# Fitting a nanobody to an Acinetobacter surface adhesin

Let's begin with the surface the nanobody covered. The target was a surface-adhesin E family protein from Acinetobacter, possibly a single domain of it. The site combined largely hydrophobic strand residues, a little helix, and loops bearing both nonpolar and acidic side chains.

Here is the target sequence: MNFKNVLILSICGLISTNSFSESNWELIGKNEVGVYYEIKPDSISSINQSYPRATHKAWIKSVVVEDKIQDGLAVGDYNLSLMYFDCENNTLGVKSSTNYVKQKNGTVKNILLTSYLSSMFDVIPGSIGNVVYDRVCN

And here is the starting nanobody: EVQLVESGGGLVQAGGSLRLFCAASGFIFEKYSLAWLRQAPGKRREWVALINYLGKTYYADSVKDRFTISRDNAKNTVSLQMNSLKPEDTAIYFCARYNGFLFDLWGQGTQVTVSS

Backbone model:
Amino acid sequence: MNFKNVLILSICGLISTNSFSESNWELIGKNEVGVYYEIKPDSISSINQSYPRATHKAWIKSVVVEDKIQDGLAVGDYNLSLMYFDCENNTLGVKSSTNYVKQKNGTVKNILLTSYLSSMFDVIPGSIGNVVYDRVCN
Amino acid sequence: EVQLVESGGGLVQAGGSLRLFCAASGFIFEKYSLAWLRQAPGKRREWVALINYLGKTYYADSVKDRFTISRDNAKNTVSLQMNSLKPEDTAIYFCARYNGFLFDLWGQGTQVTVSS
């Protein structure tokens, strides 16, 4: 059995491009400690939040790709955060955030970090937060 | 044991100088960006200065040319030299770790009071 024939069948029939399309996550970048950041483009939407002021929201995913952090997360663990943005005042904040941590038995534990918006912070120029803000607001 | 501890706050006259220090422990310090933020009474917490893991510095417009952020990777410290202080610089100053998107570790803060 020629290995090339098996590879051709795997490419044409078994590689599911639907998995990538279903995820619908856009890579923003990698931080200094081995975390990739992604935005879900179809989650970007307008809101009318008065206190604290926010004009937009979006889902952000972060994935540990290098185990450089001593915070209980390992390679492949991820966070999902609902972020709020004030596109008029150049600020952003966290509305809700949850860690997803793979356990020894193969299950995933959900660790809720926050479920309410407490603060909005100025966007720092040249940061990943700046790129995310520009993607949402511009 | 992951923590940031600020020191060096106090009362100072307008036009004076003050130096803040932040000691870090429990993480690989040289791989992180560090920042100073401040919160005045009745105001939102605002970013003041940041130093990235390569030593590049960034400043809010309100403090540019008056404040200097620096880091010492051998001592796991970040500091903020504040010159030409004004009453509007009065705030609680926080040291924070920046992951490129969010501040994910905070000190308890140190009070700076600038009297006229």

Residues are numbered sequentially along each chain, not by an antibody scheme. All structures were computed, and every binding outcome was a prediction drawn from a modeled interface, not a measurement. Each mutant was built on the best design so far, which I'll call the parent.

## 1. K31L, Y32R, N99L, F103Y

Incorporating K31L, Y32R, N99L and F103Y was predicted to boost affinity. The starting nanobody could not be placed reliably on the target, but this one could. In CDR1, Leu31 lay against target Val33, while Arg32 met target Ile69 and formed a salt bridge with Asp71. In CDR3, the Leu99 backbone hydrogen-bonded to target Tyr37, and Tyr103 rested on target Phe121. No single substitution could take the credit, and all four went forward.

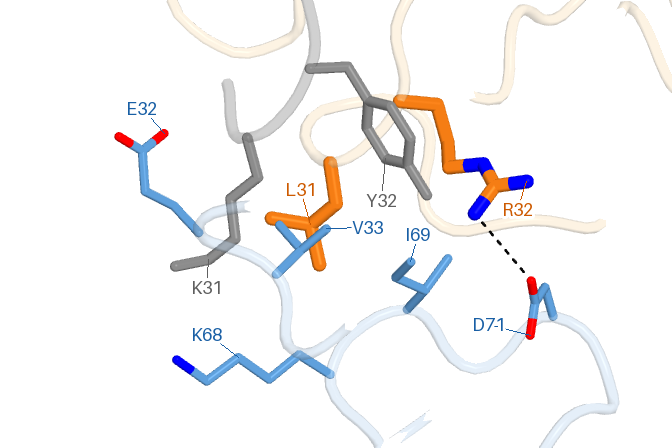
K31L and Y32R, with old side chains gray, new ones orange, and target residues, including Val33, Ile69 and Asp71, blue. Only one of the repeated predictions is pictured each time, with dashes for its possible hydrogen bonds; only those that persist from model to model count as bonds in the text.

## 2. F101N

In the modeled complex, F101N was a strongly affinity-reducing change. The parent's Phe101, in CDR3, sat against target Tyr37, Ile60 and Met83, whereas the mutant had no dependable binding mode. A small polar amide was probably a poor cover for those hydrophobic strand residues.

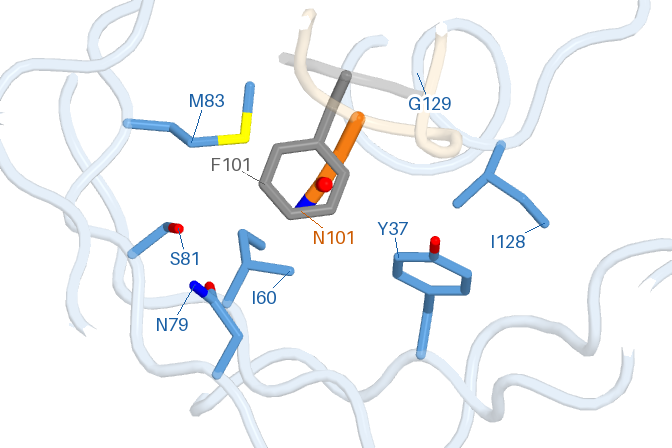
F101N beside target Tyr37, Ile60 and Met83.

## 3. R32N, Y98R, L99K, G100Q

The model suggested that R32N, Y98R, L99K and G100Q together loosened binding relative to the parent. Besides the Arg32 and Leu99 contacts we just saw, the parent had Tyr98 against target Ile124 and Ser127, and Gly100 hydrogen-bonded to target Gly129, backbone to backbone. The mutant's placement was uncertain. New charges and bulk may have disturbed CDR3, but I can't separate that from removing Arg32.

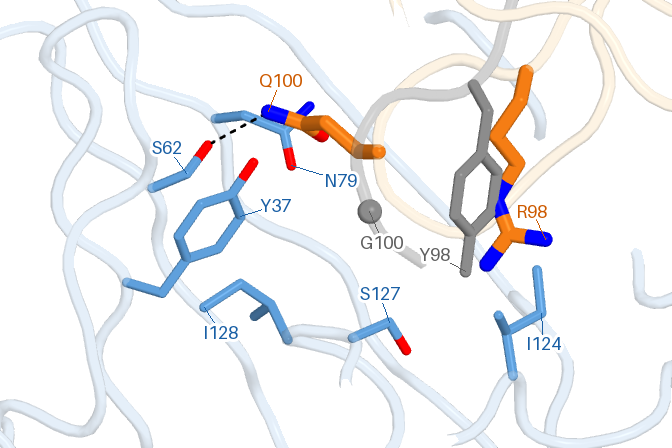
G100Q and Y98R near target Tyr37, Ile124, Ser127 and Ile128.

## 4. L31A, R32H

L31A with R32H greatly weakened predicted binding, and no clear pose emerged. Alanine offered less surface than leucine for target Val33, and histidine, shorter than arginine and mostly neutral, was an unlikely salt-bridge partner for target Asp71. Either CDR1 substitution could have been responsible.

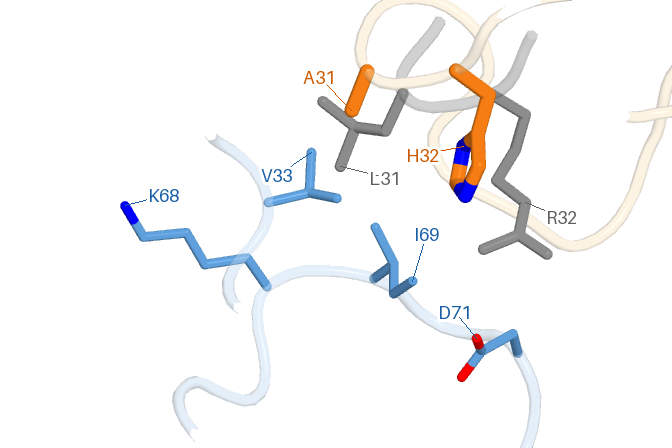
L31A and R32H with target Val33, Ile69 and Asp71.

## 5. Y53L, F101A, L102P, Y103R

Introducing Y53L, F101A, L102P and Y103R was predicted to reduce affinity sharply. In the parent, Tyr53 of CDR2 lay against target Glu32, hydrogen-bonding to its side chain and backbone. Binder Phe101 covered the hydrophobic strands, Leu102 met target Val94, and Tyr103 met target Phe121. The mutant found no convincing position, perhaps because it shed aromatic rings while proline constrained CDR3.

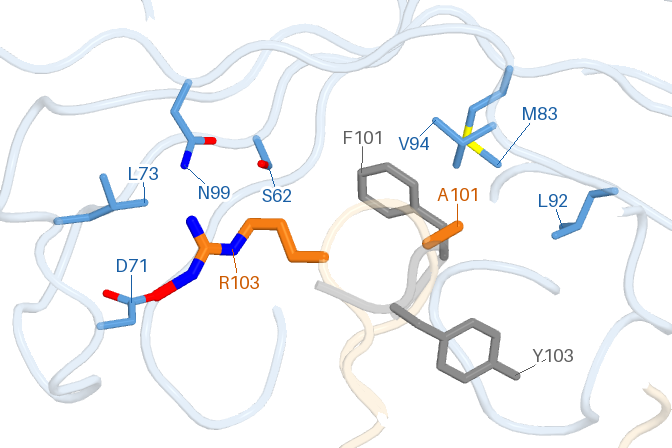
F101A and Y103R, with target residues including Met83, Leu92 and Val94.

## 6. Y98F

For the nanobody on its target, Y98F was computed to be an affinity-enhancing change. Like the tyrosine, Phe98 lay against target Ile124 and Ser127. Elsewhere, binder Leu31 left target Val33, and the Leu99 backbone lost its bond to target Tyr37. These contacts didn't explain the gain, though a ring without a hydroxyl may have been easier to bury. This mutant became the parent.

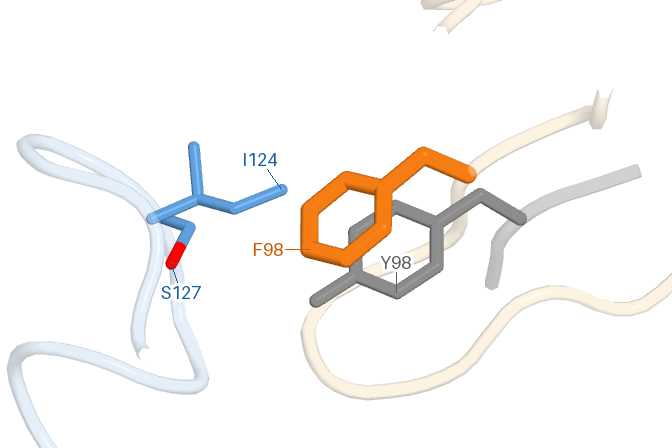
Y98F beside target Ile124 and Ser127.

## 7. G100S

The modeled complex suggested that G100S tightened binding by a large margin. Serine kept glycine's backbone bond to target Gly129. It added hydrogen bonds to target Asn31 and Tyr37, packing against Tyr37 and Ile128, and a bond from its own backbone to Ser127. A small hydroxyl apparently suited the polar groups there.

Binder Trp47 also engaged target Asp122, and Leu99 reached target Asn31, while binder Arg45 and Phe101 lost touch with target Phe121 and Ser81, respectively. Ser100 was carried forward.

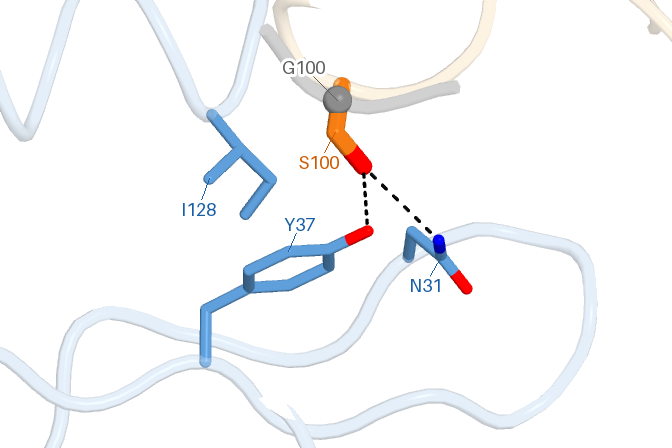
G100S among target Asn31, Tyr37 and Ile128.

## 8. Y58L, F98I

Y58L with F98I severely weakened modeled binding, and the nanobody sat differently. In CDR2, Tyr58 had rested on target Pro125, but Leu58 met target Glu32 and Val33 instead. Binder Ile98 made no lasting contact where Phe98 had covered target Ile124 and Ser127. One or both rings probably helped hold the parent's orientation.

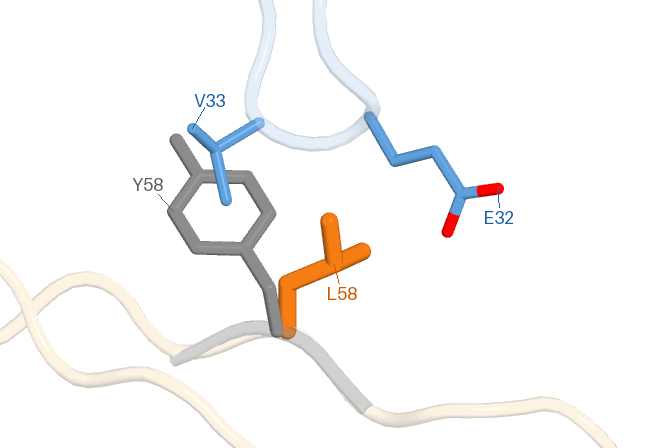
Y58L near target Glu32 and Val33, with the old binder laid onto the new pose.

## 9. L34M, Y53T, F98Y, S100G

Incorporating L34M, Y53T, F98Y and S100G was predicted to cut affinity steeply. Binder position 34 stayed out of steady contact, Thr53 touched and hydrogen-bonded to target Glu32, and Tyr98 kept the phenylalanine's partners. Gly100, however, retained only the backbone bond to target Gly129.

Binder Ser33 and Trp47 also let go of target Glu32 and Asp122, respectively. New contacts from binder Ile28 to target Gln70 and from Arg32 to target Asp71 did not compensate. Undoing two earlier gains was the likeliest cause, though it wasn't isolated.

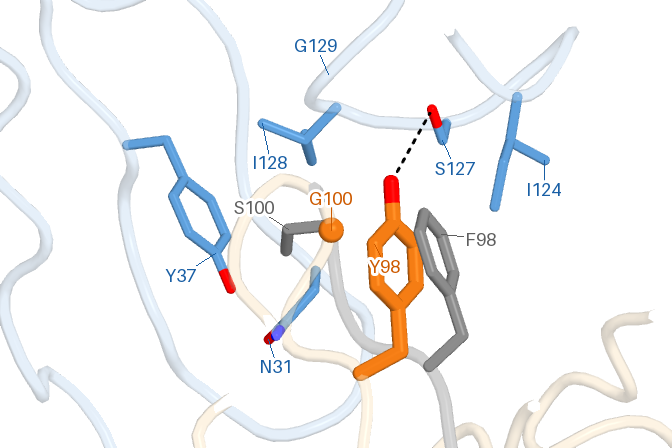
S100G and F98Y with target Asn31, Tyr37, Ile124 and Ser127.

## 10. R32Y

In the computed complex, R32Y was a strongly affinity-reducing change. In this parent, Arg32 only grazed target Val33 and Ile69. Tyrosine settled against Ile69, while binder Leu99 lost its contact with target Asn31. The ring may have nudged CDR3, but such modest shifts didn't fully explain so large a loss.

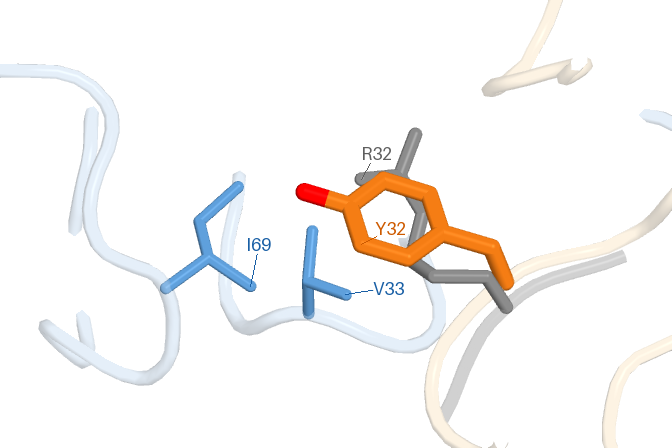
R32Y beside target Val33 and Ile69.

## 11. Y58E

The model indicated that Y58E made binding far looser than the parent's. Binder Tyr58 had lain on target Pro125, and with glutamate the pose became unreliable. Aromatic faces pack well against proline, and a flexible, charged side chain presumably couldn't do that job.

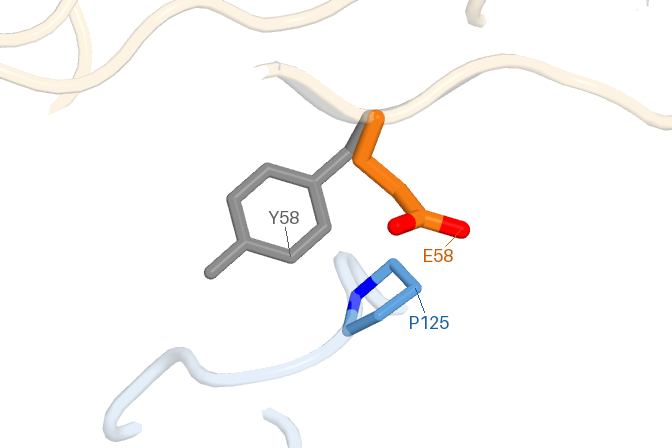
Y58E near target Pro125, with the mutant laid onto the parent's pose.

## 12. F101E

F101E drastically weakened predicted binding. By now, binder Phe101 contacted target Tyr37, Ile60, Met83, Leu92, Val94 and Gly129. The mutant could not be positioned with confidence, probably because stripping water from a carboxylate is costly on such a nonpolar surface.

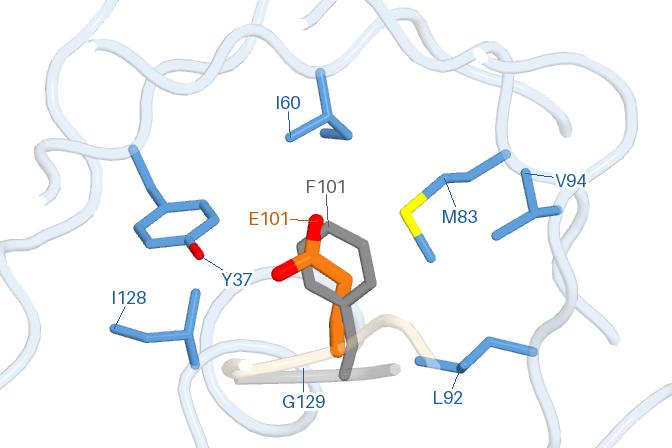
F101E amid target Tyr37, Ile60, Met83, Leu92 and Val94.

## 13. L99N, S100V

Introducing L99N and S100V was predicted to lower affinity greatly, and the complex was left ill-defined. Binder Leu99 had lain along target Asn31, Glu32 and Val33, and asparagine offered less nonpolar surface. Valine put a branched side chain where Ser100 had hydrogen-bonded to target Asn31 and Tyr37. Either could have mattered.

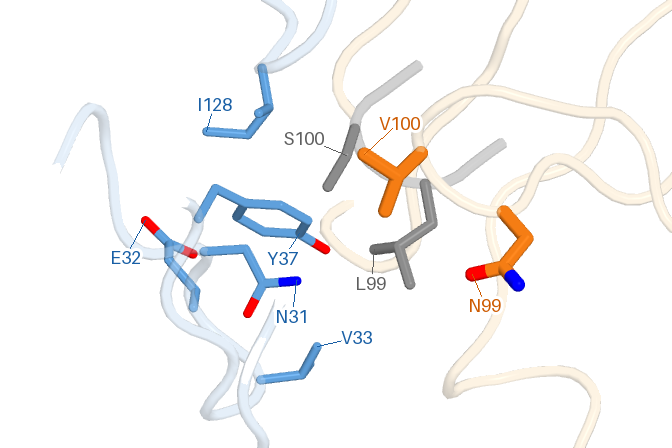
S100V and L99N with target Asn31, Glu32, Val33 and Tyr37.

## 14. F101H

For the bound nanobody, F101H was computed to be a heavily affinity-reducing change. Where Phe101 had covered the target's hydrophobic strands, histidine gave no trustworthy pose. A ring alone was apparently not enough: like asparagine and glutamate, histidine is smaller and more polar than phenylalanine.

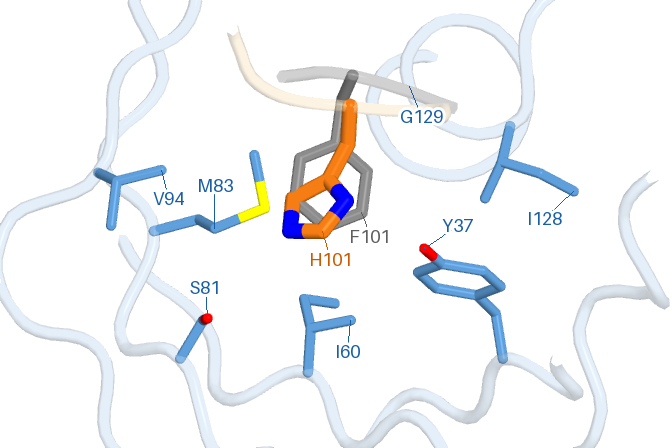
F101H near target Tyr37, Ile60, Met83 and Val94.

## 15. E30D, L102E

The modeled complex suggested that E30D with L102E tightened binding. Binder position 30, in CDR1, had no persistent target contact before or after. Leu102 had packed against target Val94, which Glu102 only brushed. The contacts didn't account for the gain, and neither substitution was tried alone. Both passed into the new parent.

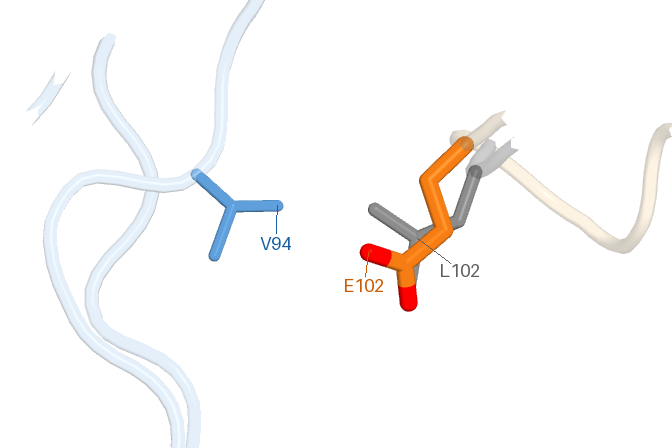
L102E beside target Val94.

## 16. Y58F

Y58F had essentially no effect on predicted binding. Phenylalanine rested on target Pro125 as tyrosine had, suggesting that the ring mattered and the hydroxyl was dispensable. The parent kept Tyr58.

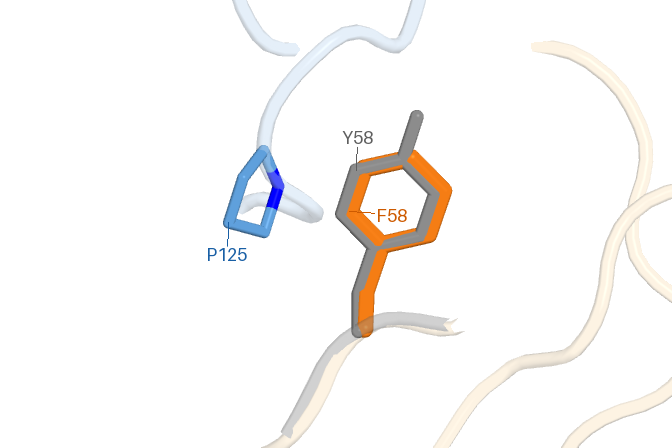
Y58F beside target Pro125.

## What this target asked of a binder

The best design was mutant 15, predicted to bind far better than the start, with a confidently modeled interface. It carried E30D, K31L, Y32R, Y98F, N99L, G100S, L102E and F103Y.

Here is its sequence: EVQLVESGGGLVQAGGSLRLFCAASGFIFDLRSLAWLRQAPGKRREWVALINYLGKTYYADSVKDRFTISRDNAKNTVSLQMNSLKPEDTAIYFCARFLSFEYDLWGQGTQVTVSS

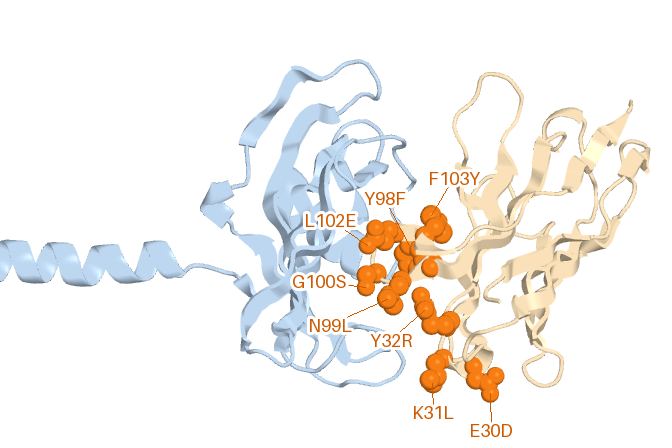
The whole final complex, with the target pale blue, the binder pale orange, and side chains that differ from the start as orange spheres.

So what did the predictions favor? In CDR3, they favored a large nonpolar ring, Phe101, over the target's hydrophobic strands, and a small hydrogen-bonding residue, Ser100, facing target Asn31 and Tyr37. They preferred phenylalanine to tyrosine at binder position 98, against target Ile124. Binder Leu99 and Tyr103 added packing, although neither was varied alone.

Around that core, they favored an aromatic ring at binder position 58, on target Pro125, and arginine over tyrosine at 32. The binder's Ser33 and Tyr53 held target Glu32, and its Leu50 met target Ile124. The framework took part too, with Leu37 and Trp106 on target Phe121, and Arg44 and Trp47 on target Asp122, though those framework positions were never changed.

The predictions argued against smaller, polar or charged residues at binder position 101, glycine at 100, and giving up the ring at 58. An acid was accommodated at 102, where it hardly met the target, but not in place of the rings at 58 and 101 that covered nonpolar surface.